# Tuning a minibinder against a Vibrio DUF6950 protein

The target was a DUF6950 domain-containing protein from Vibrio, and the sequence used may represent just one domain of it.

Target sequence: MDLVAINTVLRRYRNKKLVYGELDCNLMFLEIFEPELFKIMQGRYTTTRGGARVAKKETGHASVKSFVIASDKYKQKSFNAISAGDILINGLHVAICLGHYTFNLDGEVFKLIETRHFKHCLVFSRE

The site had two neighboring parts. One was a largely helical, strongly basic stretch running from Thr48 to Ser66, which included Arg49, Arg53, Lys56, Lys57 and Lys65. The other was a patch of strand and loop formed by Asn90, Gly91, Leu92 and His93, with His120 farther along the chain.

The starting design was an acidic minibinder of 63 residues that faced this site with its second and third helices.

Starting sequence: DVEILRELARSGALNPEQLDAIEEITEAYLEELDDEEDDEEFDELWEILEIIQRRSNAFHRAQ

Backbone model:
């Protein structure tokens, strides 16, 4: 778990507005955890549906959720066991836990939100 | 069936567990689609996931 590398990526997203295909939560996840897929995906879509189509074509999965569930690199864990660097997923939304705060796309702007607000999310750790 | 999933996703009466169940079914259909044959069905299933997401978000904000 390399929090410095994670924070380096997240600084580019912080306080920025959502731009599908350039600055979105799926690209944020990919830039941190799947940099080869990030290179493949960035710039190839302008809508969520367009991104889903490209992802399905390139990986066989239309969403980060489906991709992570199918991959043996990611292990699901209880929210109570969450730690910094863990991945939170609620449907189509992806956030990154940093400890007490979680980095999340809130509305259309990337912000830090207290981690306790994400108890409903699936939690994964990268092995 | 896609029409049934859409009707359920738009229902105002579903609780979070029911929304999760519909999401899983919709995701399973998306996983099984062949890009070459089913562009229109892909779009419909993706729209259903977006509806589910909006409802889930609204429910959790009320918490």
């Amino acid at each position: 778990m390399d929090l410095v590398a994670i924070n380096t990526v997240l600084r580019r997203y912080r306080n920025k507005k959502l731009v599908y295909g350039e600055l979105d939560c799926n690209l944020m996840f990919l830039e941190i955890f799947e940099p080869e897929l990030f290179k493949i995906m960035q710039g190839r879509y302008t809508t969520t549906r367009g991104g889903a189509r490209v992802a399905k074509k390139e990986t066989g999965h239309a969403s980060v959720k489906s991709f992570v569930i199918a991959s043996d690199k990611y292990k699901q864990k209880s929210f109570n066991a969450i730690s910094a660097g863990d991945i939170l997923i609620n449907g189509l939304h992806v956030a990154i836990c940093l400890g007490h705060y979680t980095f999340n796309l809130d509305g259309e702007v990337f912000k830090l939100i207290e981690t306790r607000h994400f108890k409903h999310c699936l939690v994964f750790s990268r092995e | 069936d896609v029409e049934i999933l859409r009707e359920l996703a738009r229902s105002g009466a579903l609780n979070p567990e029911q929304l999760d169940a519909i999401e899983e079914i919709t995701e399973a259909y998306l996983e099984e689609l062949d890009d070459e044959e089913d562009d229109e069905e892909f779009d419909e299933l993706w729209e259903i996931l977006e509806i589910i997401q909006r409802r889930s978000n609204a429910f959790h904000r009320a918490q």

All the structures and binding effects described here were computed by structure prediction, and none was measured at the bench. Each candidate was built on, and compared with, the best design up to that point, called the parent.

## 1. E3R

The first substitution reversed a charge in the binder's first helix, where Glu3 had no lasting contact with the target. Predicted binding was stronger, and E3R was carried forward.

Arg3 stayed clear of the target too, so the contacts did not explain the gain. An indirect effect on the charge balance of this very acidic binder was one possibility.

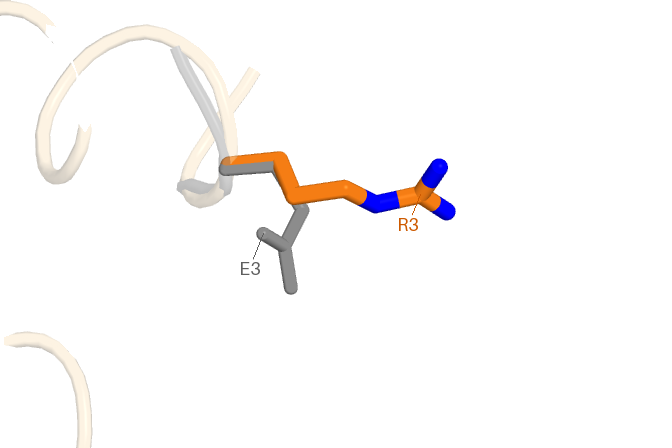
The E3R site, with no target residue near enough to draw; in the close-ups the old side chain is gray, the new one orange and target residues blue. Only one of the repeated predictions is pictured each time, with dashes for its possible hydrogen bonds; only those that persist from model to model count as bonds in the text.

## 2. Q53N

In the binder's third helix, Gln53 hydrogen-bonded to the backbone of target Asn90 and Leu92 and rested against Leu92. Q53N kept the amide but shortened its stalk by one carbon. The candidate underperformed the parent in silico and was dropped.

Asn53 still lay against Leu92 and found a hydrogen bond to target His93, but the bonds to the backbone were gone. Glutamine's length was probably needed to deliver the amide to those main-chain atoms, which cannot swing to meet a partner as a side chain can.

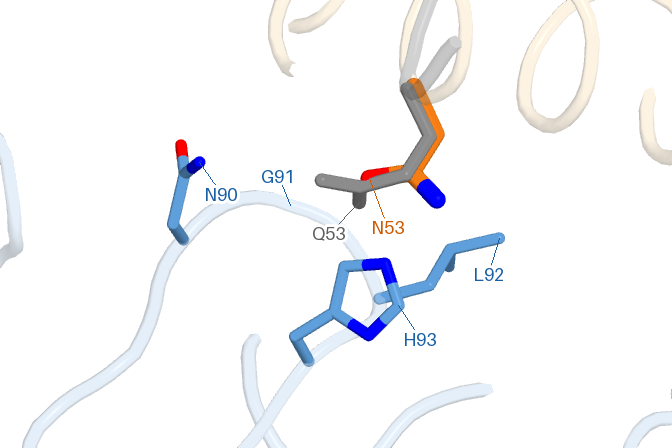
Q53N shown with target Asn90, Gly91, Leu92 and His93.

## 3. L30D

Binder Leu30, in the second helix, made a backbone hydrogen bond to target Lys56. Replacing it with aspartate was predicted to weaken binding greatly, so Leu30 stayed.

No reliable complex emerged, leaving no new contacts to inspect. Since aspartate has the same backbone groups as leucine, the side chain was the likely trouble. A short carboxylate is costly to shield from water and is a much poorer helix former than leucine.

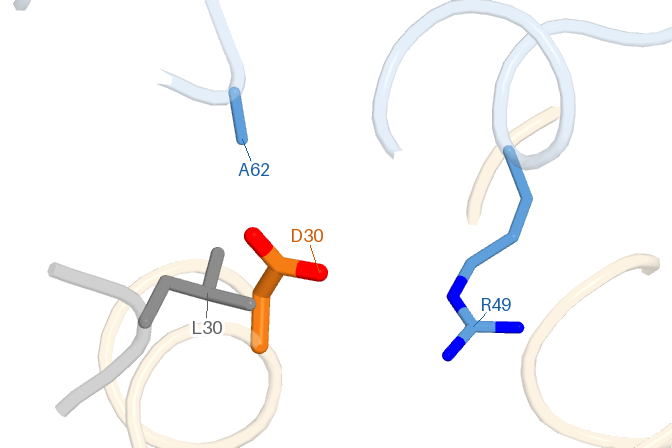
L30D shown with target Arg49 and Ala62.

## 4. D43P

Asp43, in the binder's third helix, lay against target Arg49 and formed salt bridges with both Arg49 and Arg53. With proline in its place, predicted binding was far weaker, and the substitution was discarded.

The binder could no longer be placed with confidence. Proline removed the charge that paired with the arginines, and it also lacks the backbone NH that a helix needs. Either defect could have been responsible, and this candidate could not separate them.

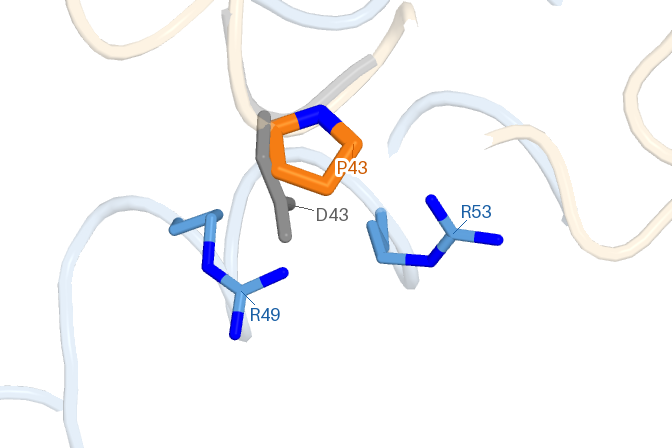
D43P shown with target Arg49 and Arg53.

## 5. E50N

Farther along the same helix, binder Glu50 hydrogen-bonded to target Thr48. E50N made the side chain shorter and neutral. Predicted binding weakened, and the parent was retained.

Asn50 lost Thr48 and only grazed target Leu92. Elsewhere, binder Trp46 lost its contact with target Ala62, while binder Asn57 gained a hydrogen bond to target His93. Glutamate's reach and charge probably made it the better partner for the threonine, and that bond may have helped seat the tryptophan one turn away.

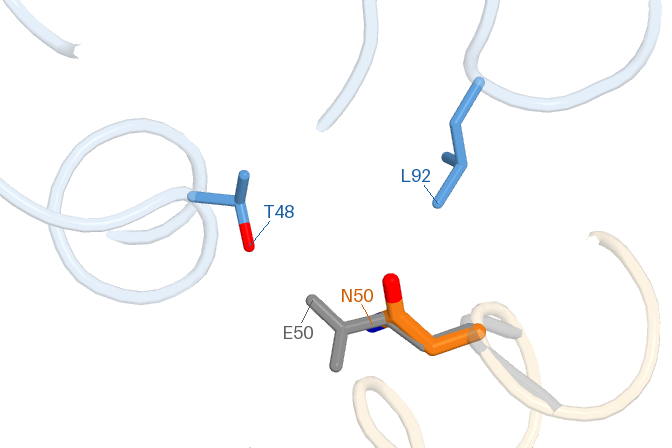
E50N shown with target Thr48 and Leu92.

## 6. E23D, E27M, L33M and E50N

Binder Glu23 and Glu27 both formed salt bridges with target Lys65, and Glu27 also lay against it. Leu33, in the loop after the second helix, brushed target Lys56, and Glu50 held target Thr48. Changed together, they gave a candidate that underperformed in silico, and none was kept.

Asp23 preserved its salt bridge, but Met27 leaned on target Ser63 instead, and Asn50 again lost Thr48. Binder Met33 made a backbone hydrogen bond to Lys56, and binder Asp35 gained a salt bridge to it. Binder Glu31 traded its backbone bond with Lys56 for bonds to target Ala62 and Ser66, while binder Phe42 came away from Lys56 and Ala62. E50N had been unfavorable alone and might have accounted for the decline, so the others could not be judged individually.

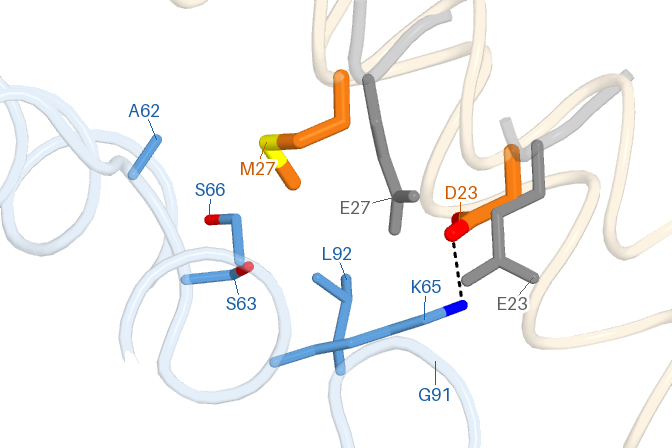
E27M and E23D shown with target Ala62, Ser63, Lys65, Ser66, Gly91 and Leu92.

## 7. E31I, E32N, L49I and E50D

Binder Glu31 hydrogen-bonded to target His61 and made a backbone bond to Lys56, which its neighbor Glu32 only skimmed. In the third helix, binder Leu49 rested on target Leu92, and Glu50 bonded to target Thr48. The combined substitutions were predicted to weaken binding sharply and were set aside.

There was no trustworthy arrangement of the two chains to read. Isoleucine at 31 offered no polar group, aspartate shortened the reach at 50, and asparagine and aspartate both favor helices less than glutamate does. The cost may well have been cumulative.

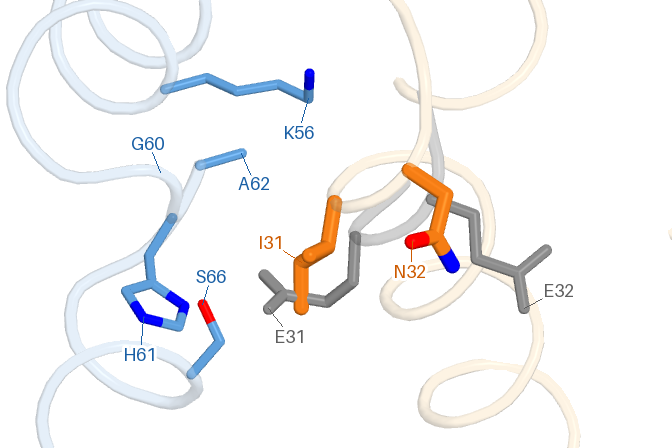
E31I and E32N shown with target Lys56, Gly60, His61, Ala62 and Ser66.

## 8. E23Q, D39K and E50Q

This candidate replaced binder Glu23, which paired with target Lys65, and Glu50, which bonded to target Thr48. It also replaced binder Asp39, which lay against target Arg53 with both a salt bridge and a backbone hydrogen bond. The result underperformed the parent by a wide margin in silico and went no further.

The prediction did not settle on a credible complex. Removing acids while putting a lysine near Arg53 plausibly spoiled the electrostatic match to this basic surface, although no single substitution could be blamed.

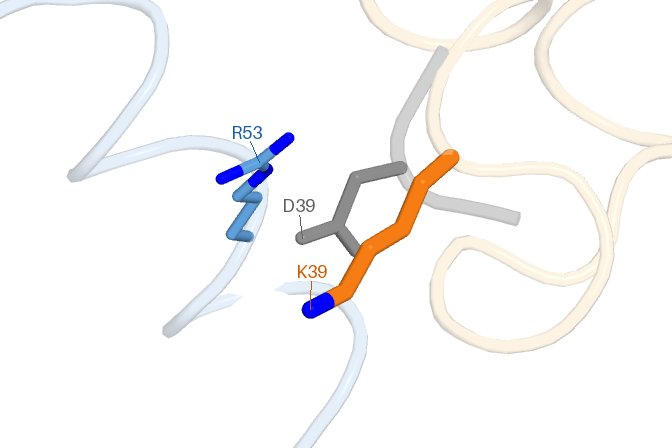
D39K shown with target Arg53.

## 9. H60S

Near the binder's C-terminus, His60 rested against target His120. The substitution to serine gave weaker predicted binding, and histidine was kept.

Ser60 made only glancing contact with target His117 and Phe118, and binder Gln53 lost its hydrogen bond to the backbone of target Asn90. Serine was probably too small to reach His120, which may have loosened this end of the helix.

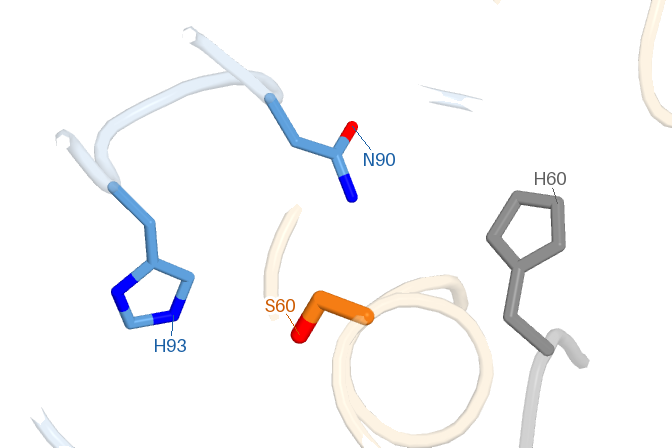
H60S shown with target Asn90 and His93, with the old binder superimposed on the new pose.

## 10. D35P, D39A, R55K and H60R

Binder Asp35, in the loop between the second and third helices, lightly touched target Lys56 and Lys57. Asp39 engaged target Arg53, Arg55 had no persistent partner, and His60 met target His120. Predicted binding was essentially unchanged by these substitutions, so the parent stood.

Pro35 settled against Arg53 and Lys56, and binder Glu36 gained a salt bridge to Lys57. Ala39 and Lys55 made no lasting contact, Arg60 kept the contact with His120, and binder Gln53 stopped resting on target Leu92. Gains and losses may have canceled. In this setting, at least, the Asp39 salt bridge was dispensable.

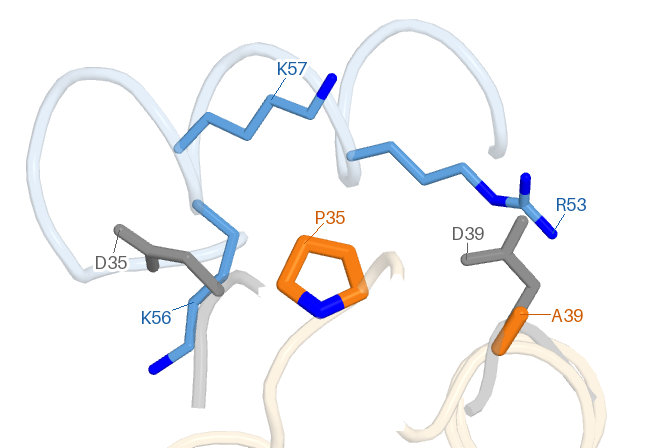
D35P and D39A shown with target Arg53, Lys56 and Lys57, with the old binder superimposed on the new pose.

## 11. L30E

Binder Leu30, with its backbone hydrogen bond to target Lys56, was changed to glutamate. This was predicted to weaken binding and was not adopted.

The binder shifted on the target. Glu30 lay against target Ala62 and hydrogen-bonded to Ser63, binder Thr26 met target Leu92, and binder Leu33 met target Ala52 and Arg53. In exchange, binder Glu27 no longer lay along target Lys65, and Glu31 lost its bonds to target Lys56 and His61. Being longer and more helix-friendly, glutamate may have been easier to accommodate than aspartate, but both results suggested that this position preferred a nonpolar side chain to an acid.

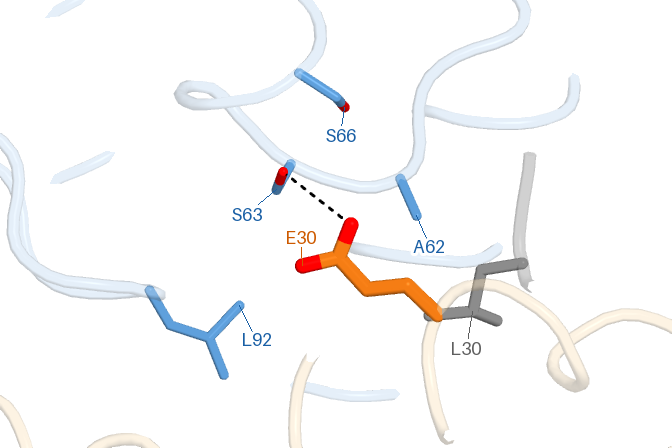
L30E shown with target Ala62, Ser63, Ser66 and Leu92.

## 12. L33A, D35K and H60F

In the binder's loop, Leu33 grazed target Lys56, and Asp35 grazed both Lys56 and Lys57. At the C-terminal end, His60 lay on target His120. With all three replaced, predicted binding was much weaker, and the candidate was rejected.

Ala33 still skimmed Lys56, and Lys35 skimmed only Lys57. Phe60 left His120 for slight contact with target His117 and Phe118, as serine had. A lysine beside the target's lysines, together with the lost His120 contact, could explain the drop, but their shares were unresolved.

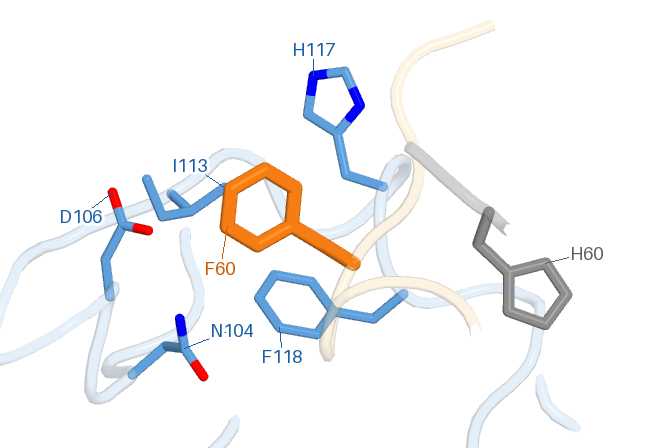
H60F shown with target Asn104, Asp106, Ile113, His117 and Phe118, with the old binder superimposed on the new pose.

## 13. N57Q

Binder Asn57, in the third helix, made only marginal contact with target Asn90. N57Q lengthened the side chain and kept its amide. It underperformed in silico, and the parent remained in place.

Gln57 did form a hydrogen bond to target His93, so the contacts alone did not account for the loss. The cost of ordering a longer side chain may have outweighed that bond.

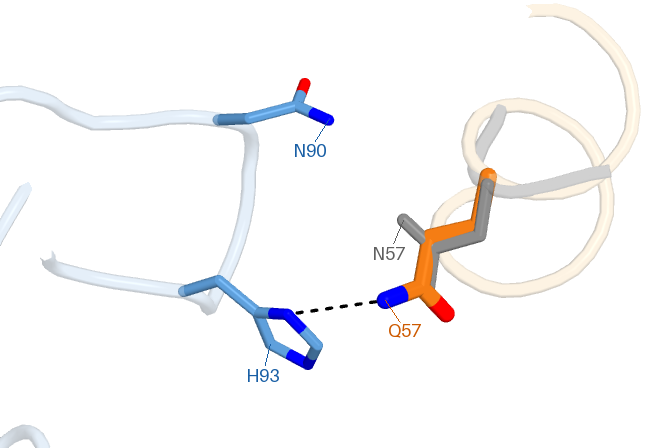
N57Q shown with target Asn90 and His93.

## 14. N57D

The same Asn57, at the fringe of target Asn90, was next changed to aspartate, which has a similar shape but a negative charge. This candidate outperformed the parent in silico and replaced it, now carrying E3R and N57D.

Asp57 hydrogen-bonded to target His93. Glutamine had reached the same partner without benefit, so the nature of the bond seemed to matter. A short carboxylate has less flexibility to give up and is a strong acceptor for an imidazole NH.

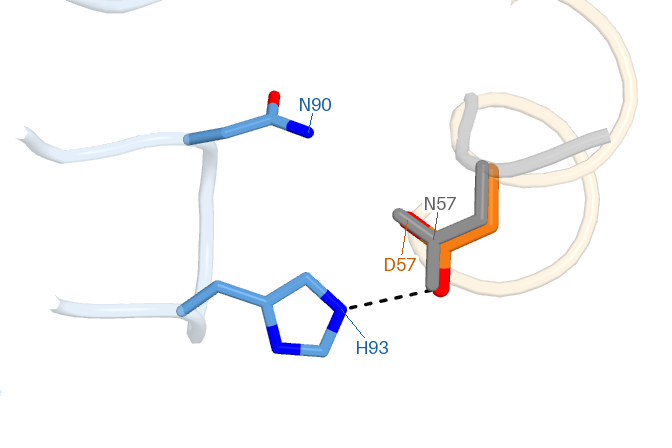
N57D shown with target Asn90 and His93.

## 15. A13G, D35P, E36D and D39A

In the new parent, binder Asp35 lay against target Lys56, and Asp39 only brushed target Arg53. The binder's loop residues Ala13 and Glu36 had no regular target contact. Together the substitutions were predicted to strengthen binding, and all four were carried forward.

Pro35 nestled against target Arg53, Lys56 and Lys57, and Asp36 formed a salt bridge with Lys57. Gly13 and Ala39 stayed out of contact. Binder Glu31 stopped leaning on target His61, and binder Leu33 lost a backbone bond to Lys56.

Proline may have stiffened the loop while offering a nonpolar ring to the hydrocarbon stems of the basic side chains. However, D35P and D39A had also appeared in candidate 10, with different companions and parent, for no net gain, so the credit belonged to the set.

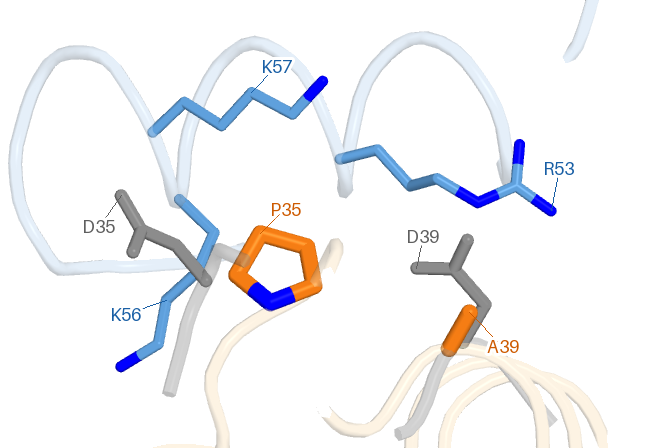
D35P and D39A shown with target Arg53, Lys56 and Lys57.

## 16. E24N

Glu24, in the binder's second helix, had no stable contact with the target. Asparagine there left predicted binding about where it was, and the substitution was not retained.

Asn24 just grazed target Lys65. The position probably lay too far toward the edge of the interface for its charge to matter much.

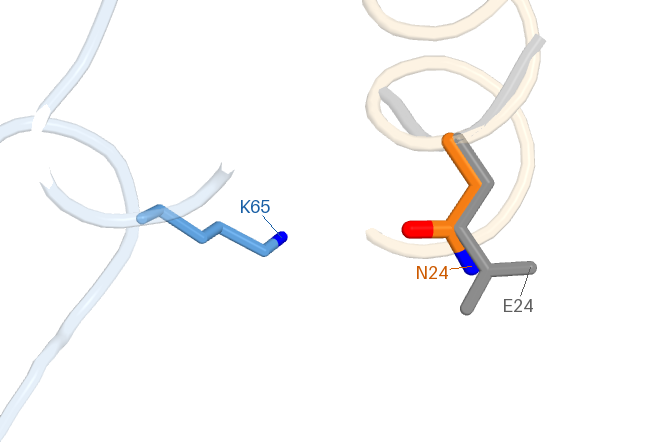
E24N shown with target Lys65.

## 17. I4A, L33V and E44I

Binder Ile4 and Glu44, in the first and third helices, made no sustained target contact, and Leu33 lightly touched target Lys56. Predicted binding was stronger with these three substitutions, and the candidate became the parent.

Ala4 and Ile44 remained off the interface, Val33 still only brushed Lys56, and binder Pro35 no longer lay flat against target Arg53. Nothing in these contacts explained the improvement, which may have arisen within the binder's own fold.

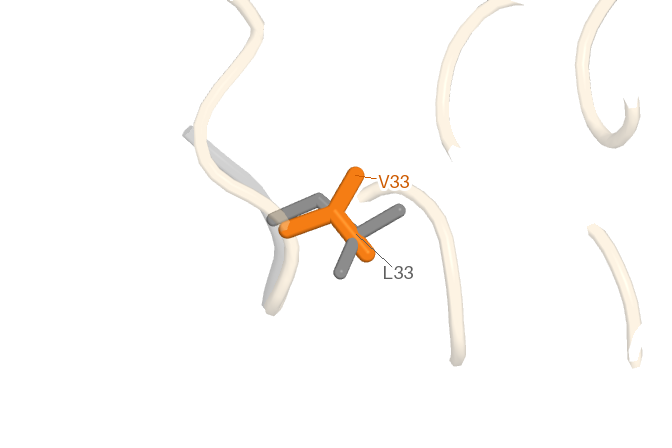
The L33V site, with no target residue near enough to draw.

## The resulting design

Candidate 17 was the best overall, combining E3R, I4A, A13G, L33V, D35P, E36D, D39A, E44I and N57D. Its predicted binding was far stronger than that of the starting design, and its interface was modelled with confidence.

Final sequence: DVRALRELARSGGLNPEQLDAIEEITEAYLEEVDPDEDAEEFDILWEILEIIQRRSDAFHRAQ

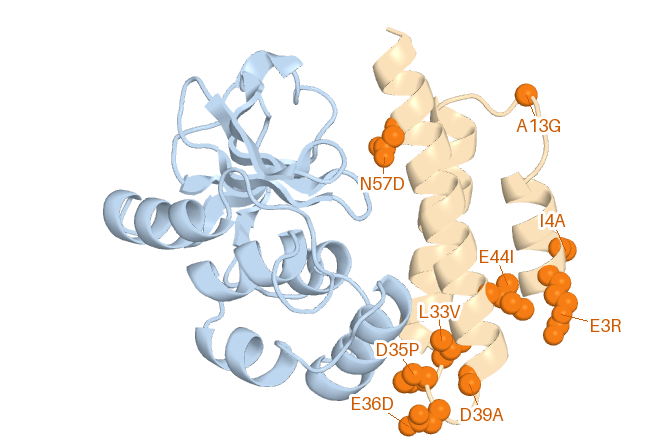
The whole final complex, with the target in pale blue, the binder in pale orange and the side chains that differ from the start as orange spheres.

## What this target wants from a binder

The predictions favored a nonpolar center flanked by well-placed acids. Binder Phe42 lay against target Ala52, Arg53, Lys56 and Ala62. Binder Trp46 spanned target Thr48, Arg49, Ala52, Ala62, Ser63 and Leu92 and hydrogen-bonded to Thr48, while binder Leu49 also met Leu92. The aromatics were never substituted and Leu49 never alone, so their importance was inferred from the structure. Leucine was favored over either acid at binder position 30.

Around that center, the favored design paired binder Glu23 and Glu27 with target Lys65, Asp36 with target Lys57, and Asp43 with target Arg49 and Arg53. Binder Glu31 bonded to target His61 and Lys56, and Pro35 sat against the target's Lys56 and Lys57. Side-chain length appeared to matter at the polar contacts. The models preferred binder Glu50 for target Thr48, Gln53 for the backbone of target Asn90 and Leu92, and the short Asp57 for target His93. Position 60 did best when it kept contact with target His120, as histidine and arginine did.

The predictions argued against proline at binder position 43, acids at 30, asparagine at 50 or 53, glutamine at 57 and serine at 60. More tentatively, since they were only tried in combinations, they disfavored lysines at 35 and 39, facing the target's basic stretch.